Minibinder mutants against a bacterial CinA C-terminal domain-containing protein

Target, a bacterial CinA C-terminal domain-containing protein: MRIEAVIGHLLKEKHASVAVAESCTGGLISHLLTQVPGSSDYFLFGAITYSNASKIKVLGVLPETLKNYGAVHEQTAKEMAEGVRRLAESTYSVSTSGIAGPDGGTPEKPVGTVCIGIATPKGSHGYRFCFPSDTREANKRIFAIAALELLYKELISYP

Starting binder: MSEEYREKIEAVVESVKNGEDPYDALAILMAYAAGDDSITVEQLKEDFYSVFSEYLGGDREEFRRVFGVSFDEETNTYAVTYEPPR

Predicted structure:
């Protein structure tokens, strides 16, 4: 069974909902979640905040966070997840901000770097991964799968 | 090591046998381990190599030489290293 179908089943069982804030994944997480029949029962909202201004305006990411850490940072992703959860009034949220390439990498944050935020009723967490660089499409897919797996892990950790 | 985790690794290996992208498998395992403080990077590497070698018929020495999984405590980053033969 695909991860998005398992997530949908768990969300239904918990009578819970999810919202998504995407940058580098471009809507791929939202697409995967909504491919599951009946996803309107638990999928409330998705935002594609592709600019720093939209992260601030739509999600409430702090300007200081973007100034101090940039868009690709676990604190930025954490604030994106907190913002979309608050905006949608969802139970859970997941966010992505990263560098799918082929351009945009630096020695500190090479192509293949992604930060993922998870927000829950009990708190929020930011994660940072660096995957081997591949095509832009492959990188976006890996980022989306990693985000969904972290959401899954949260769902099995709480009743 | 939890039985749930071992079963997760075996399920991922089976999905690769059924045509899923091996990099998807790596992303899944790294994300699962990042969400579970009880799984060390060394345990993740050894379990992945062991299961991959046994189920996929892969050359464990070649896989170990080419791919590594690490966690950098200074940057709080899970990373894959790629060390191809010269």
């Amino acid at each position: 069974m695909r991860i998005e179908a398992v997530i949908g089943h768990l969300l239904k069982e918990k009578h819970a909902s999810v919202a998504v804030a995407e940058s580098c994944t471009g809507g791929l997480i939202s697409h995967l979640l909504t491919q599951v029949p009946g996803s309107s029962d638990y999928f409330l909202f998705g935002a594609i905040t592709y600019s720093n201004a939209s992260k601030i305006k739509v999600l409430g990411v702090l300007p200081e966070t973007l100034k101090n850490y940039g868009a690709v940072h676990e604190q930025t992703a954490k604030e994106m997840a907190e913002g979309v959860r608050r905006l949608a009034e969802s139970t859970y949220s997941v966010s992505t901000s990263g560098i799918a390439g082929p351009d945009g990498g630096t020695p500190e944050k090479p192509v293949g770097t992604v930060c993922i935020g998870i927000a829950t009723p009990k708190g929020s967490h930011g994660y940072r991964f660096c995957f081997p660089s591949d095509t832009r499409e492959a990188n976006k897919r890996i980022f989306a799968i990693a985000a969904l797996e972290l959401l899954y892990k949260e769902l099995i950790s709480y009743p | 090591m939890s039985e749930e985790y071992r079963e997760k690794i075996e399920a991922v290996v089976e999905s690769v046998k059924n045509g899923e992208d091996p990099y998807d498998a790596l992303a899944i395992l790294m994300a699962y381990a990042a969400g579970d403080d009880s799984i060390t990077v060394e345990q993740l590497k050894e379990d992945f190599y062991s299961v991959f070698s046994e189920y996929l018929g892969g050359d464990r020495e070649e896989f170990r030489r080419v791919f590594g999984v690490s966690f950098d405590e200074e940057t709080n980053t899970y990373a894959v290293t790629y060390e191809p033969p010269r």

Every structure and outcome here was computed, so the comparisons reflect predictions rather than measured affinities.

1. With Y to F at position 32 and N to S at position 76 of the binder, the modelled complex seemed more loosely bound than the start, which remained the reference. Helix 2 lost a hydroxyl and strand 2 an amide, but neither design was placed reliably enough to compare contacts.

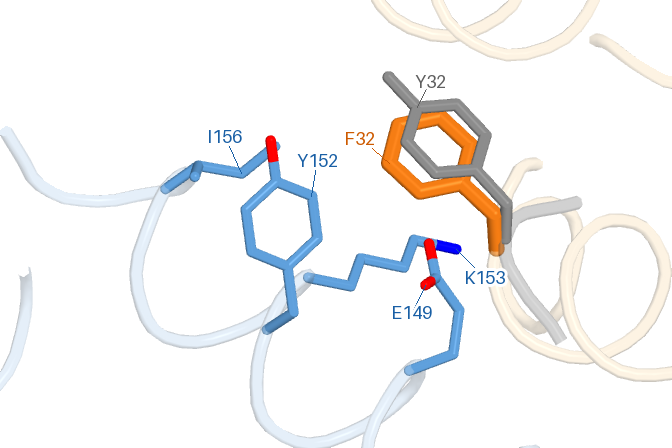
Y to F at position 32, with the old side chain gray, the new one orange, and target E149, Y152, K153 and I156 blue. In every panel, a dashed line is a polar contact in that particular model; some don't hold up in repeat predictions, and the text doesn't count them.

2. When A to V at position 31 and Y to A at position 78 were introduced, predicted binding declined. Helix 2 gained a branched side chain and strand 2 lost a ring. The binder's placement stayed uncertain, leaving the cause open.

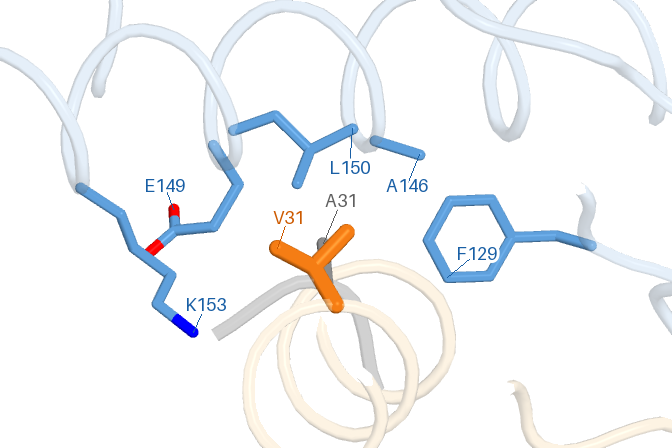
A to V at position 31, with target F129, A146, E149 and L150.

3. Once A to F at position 31 and T to Y at position 77 were made, the binder was expected to grip more loosely than the reference. Both added aromatic bulk, to helix 2 and strand 2 respectively, but there were no dependable contacts to interpret.

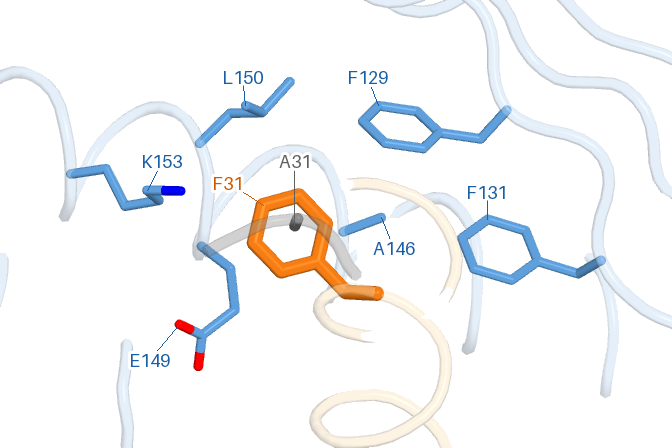
A to F at position 31, with target F129, F131, A146 and L150.

4. In the mutant with Y to I at position 32 and N to E at position 76, predicted recognition of the target was poorer. Isoleucine replaced a ring and glutamate added negative charge, again without a settled binding mode to explain the result.

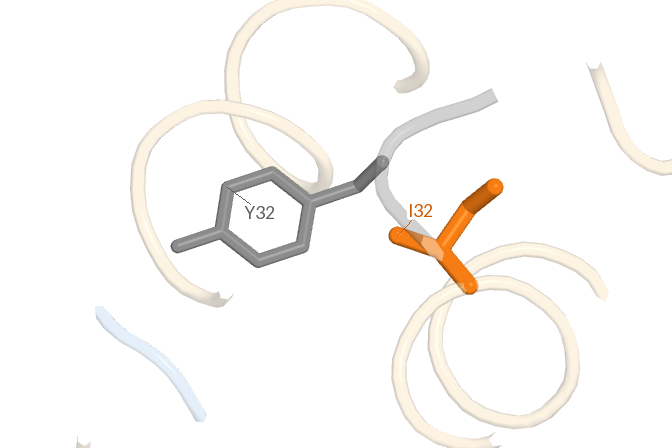
Y to I at position 32, with the old binder laid onto the new pose and no target residue near enough to draw.

5. For E to D at position 4 and I to T at position 28, the model expected binding to fall. Aspartate in helix 1 and threonine in helix 2 are poorer helix formers than the originals, a possible cause, though the docking remained too uncertain to say more.

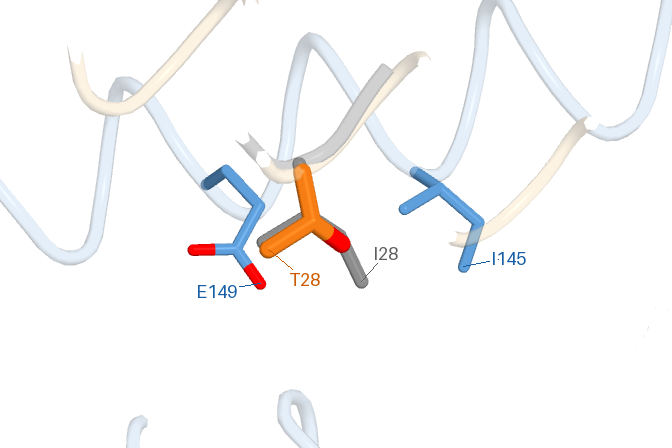
I to T at position 28, with target I145 and E149.

6. With T to S at position 40 and Y to L at position 78, the modelled complex seemed more tightly bound, and this mutant became the reference. The binder now had a well-defined placement. Its L78, in strand 2, rested against target F129 and formed backbone hydrogen bonds with target R128 and C130, pairing strand with strand. Its loop residue S40 made no lasting contact. That suggested leucine suited this hydrophobic spot, although neither mutation was tested alone.

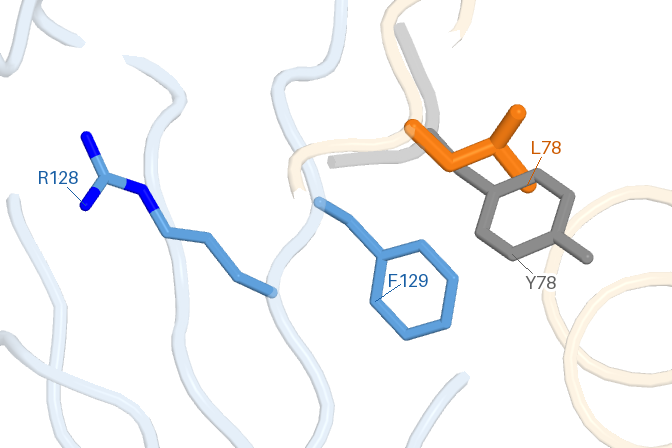
Y to L at position 78, with target R128 and F129.

7. When E to V at position 4 and A to E at position 27 were introduced, predicted binding declined sharply, and the placement became unreliable. Binder E4 had no steady partner, whereas A27, in helix 2, had nestled against target F131, I142 and I145. Putting a larger, charged group into that hydrophobic patch was the likelier problem.

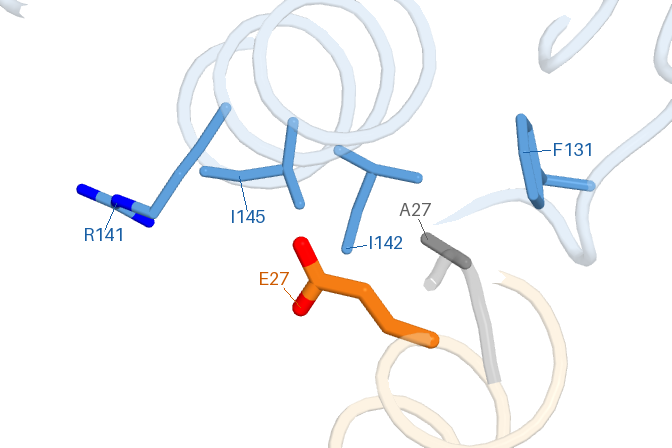
A to E at position 27, with target F131, R141, I142 and I145.

8. Once K to I at position 8 and T to Y at position 81 were made, the predicted grip was far looser than the reference's, with no clear binding mode. Binder K8, in helix 1, had formed a salt bridge with target E149, which isoleucine cannot do. Binder T81, in strand 2, had only grazed target P132. The lost charge pair, the added bulk or both may have mattered.

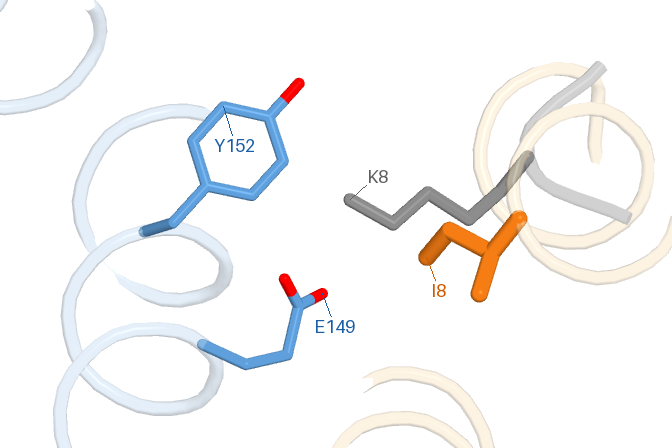
K to I at position 8, with target E149 and Y152.

9. In the mutant with Y to G at position 32 and T to E at position 77, predicted recognition was poorer and the docking uncertain. Binder Y32 had leaned on target K153 and made a backbone hydrogen bond to it. Binder T77 had hydrogen-bonded to target R128 and lain against it and F129. Glycine may have destabilized the helix, and any attraction between glutamate and R128 apparently did not compensate.

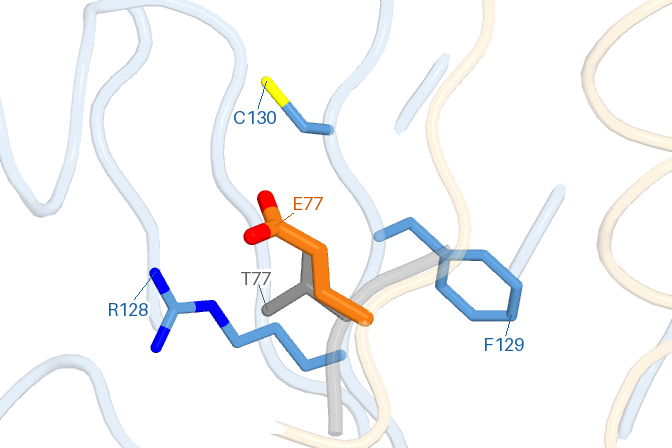
T to E at position 77, with target R128, F129 and C130.

10. For I to A at position 28 and M to A at position 30, the model expected binding to rise greatly, and both were carried into a new reference. In binder helix 2, I28 had pressed against target I145 and E149, and M30 against target F129 and F131. The alanines only brushed those partners. Meanwhile binder E4 gained packing and a hydrogen bond with target Y152, and binder D21 came near the like-charged target D134. Less bulk may have let the binder settle differently, but neither mutation could be credited alone.

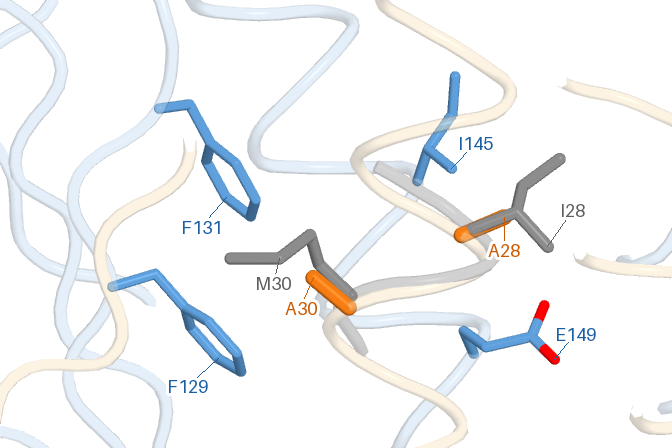
M to A at position 30 and I to A at position 28, with target F129, F131, I145 and E149.

11. With S to A at position 15 and A to M at position 30, the modelled complex seemed much more loosely bound. Methionine regained its packing against target F129 and F131, while position 15, in helix 1, had no consistent target contact before or after. The contacts did not explain so large a drop.

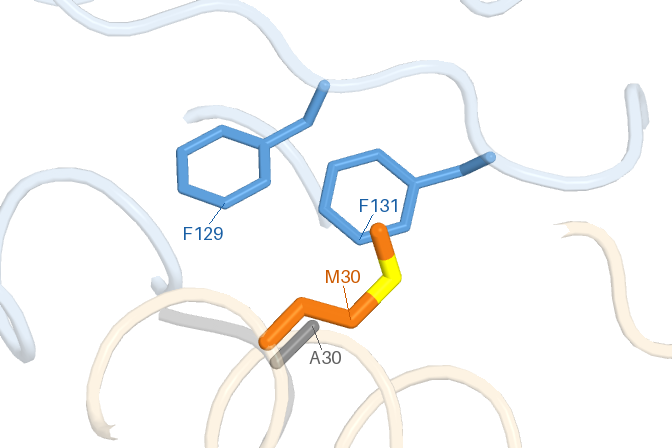
A to M at position 30, with target F129 and F131.

12. When D to E at position 21 and A to I at position 28 were introduced, predicted binding held about steady, and the reference was kept. The acidic loop residue at 21 stayed near target D134. Isoleucine restored fuller contact with target I145 and E149, but binder D24 and V80 lost their packing against target R141 and F131, respectively. Gains and losses may have cancelled.

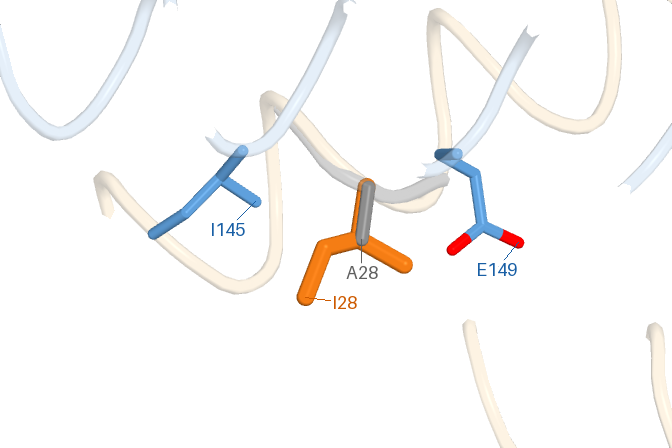
A to I at position 28, with target I145 and E149.

13. Once A to Y at position 27 and Y to M at position 82 were made, the binder was expected to grip far more loosely and could no longer be placed reliably. Its A27 had fitted against target F131 and I142, and its Y82, in strand 2, against target P132. Like glutamate earlier, tyrosine was probably too large for position 27, though losing the ring at 82 could also have contributed.

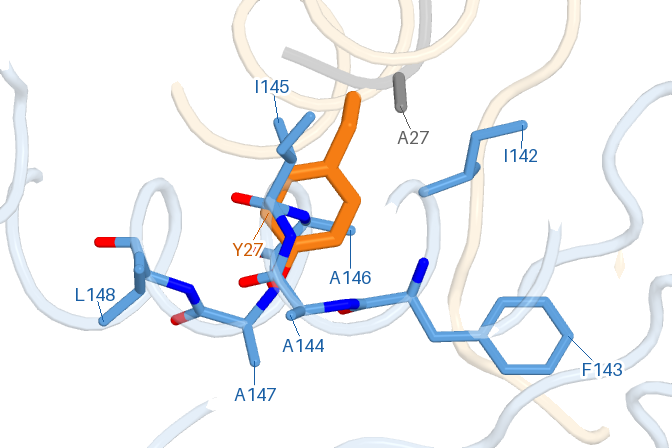
A to Y at position 27, with the mutant laid onto the earlier design's pose beside target I142, I145 and A146.

14. In the mutant with D to E at position 21 and A to M at position 30, predicted recognition was better, making it the reference. Methionine again lay against target F129 and F131, a natural pairing of a flexible hydrophobic chain with aromatic rings, and binder E21 remained near target D134. Yet the same methionine had accompanied a large drop in mutant 11, and the same glutamate no clear change in mutant 12. The gain seemed to depend on the combination, for reasons the contacts did not reveal.

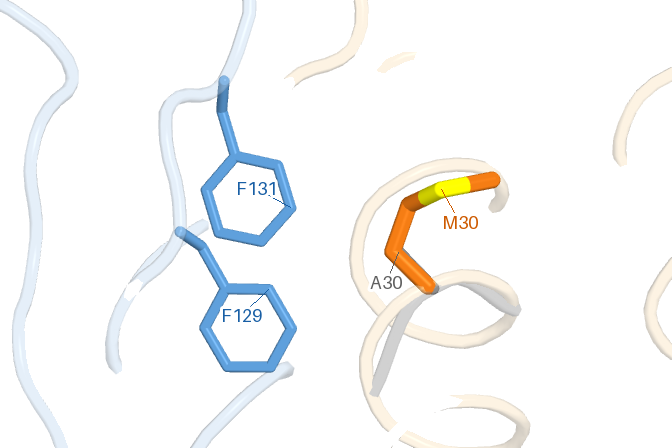
A to M at position 30, with target F129 and F131.

15. For A to K at position 28 and V to W at position 80, the model expected binding to fall steeply. Lysine touched target I145 but formed no salt bridge with E149, which alanine had skimmed. In strand 2, tryptophan kept the backbone hydrogen bond to target C130 but lost valine's packing against F131 and P132. Binder A27 also lost contact with target I142, suggesting that the added bulk disturbed the fit.

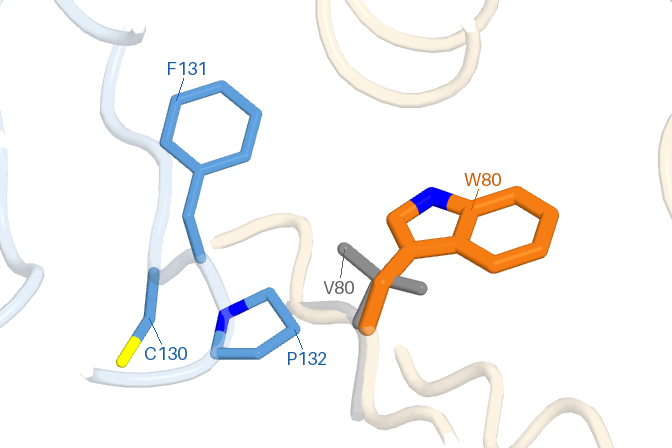
V to W at position 80, with target C130, F131 and P132.

16. With L to E at position 26 and Y to F at position 32, the modelled complex seemed far more loosely bound, and its arrangement was uncertain. In binder helix 2, L26 had lightly touched target F131 and P132, and Y32 had rested on target E149 and K153. A charge beside nonpolar residues was a plausible cause, but so was the missing hydroxyl, since mutant 1 also carried F32 and fared worse.

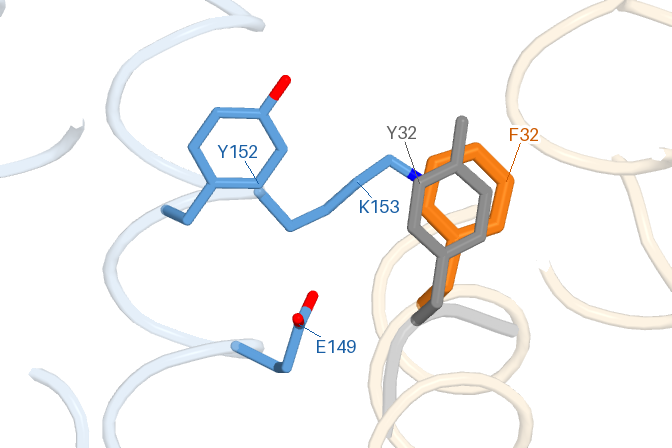
Y to F at position 32, with target E149, Y152 and K153.

Mutant 14 was the best overall, with a confidently modelled interface and far better predicted binding than the start. It carried D to E at position 21, I to A at position 28, T to S at position 40 and Y to L at position 78, with position 30 back at its original methionine.

Final binder: MSEEYREKIEAVVESVKNGEEPYDALAALMAYAAGDDSISVEQLKEDFYSVFSEYLGGDREEFRRVFGVSFDEETNTLAVTYEPPR

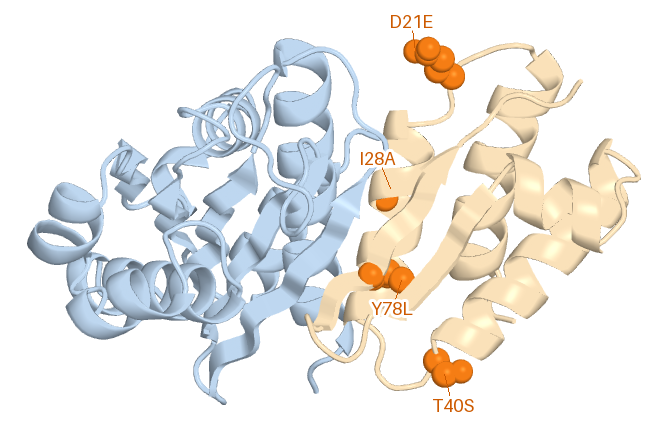
The whole final complex, with the target pale blue, the binder pale orange and the side chains that differ from the start as orange spheres.

The predictions favored a binder that paired a strand with target R128 to C130 and laid a helix across the neighboring hydrophobic surface. On the binder's strand, that meant medium-sized aliphatic L78 and V80, with polar N76 and T77 hydrogen-bonding to target E74 and R128. On its helix, it meant alanine at 27, 28, 31 and 34, Y23 against target P132 and I142, Y32 against target E149 and K153, and, depending on context, M30 against target F129 and F131. Around these, binder K8, D24 and D36 formed salt bridges with target E149, R141 and K153, and binder E4 hydrogen-bonded to target Y152.

The predictions disfavored charge at binder positions 26 and 27, extra bulk at 27, 31 and 80, and replacing K8 or Y32. Because the mutations came in pairs, each of these single-position preferences remained an inference.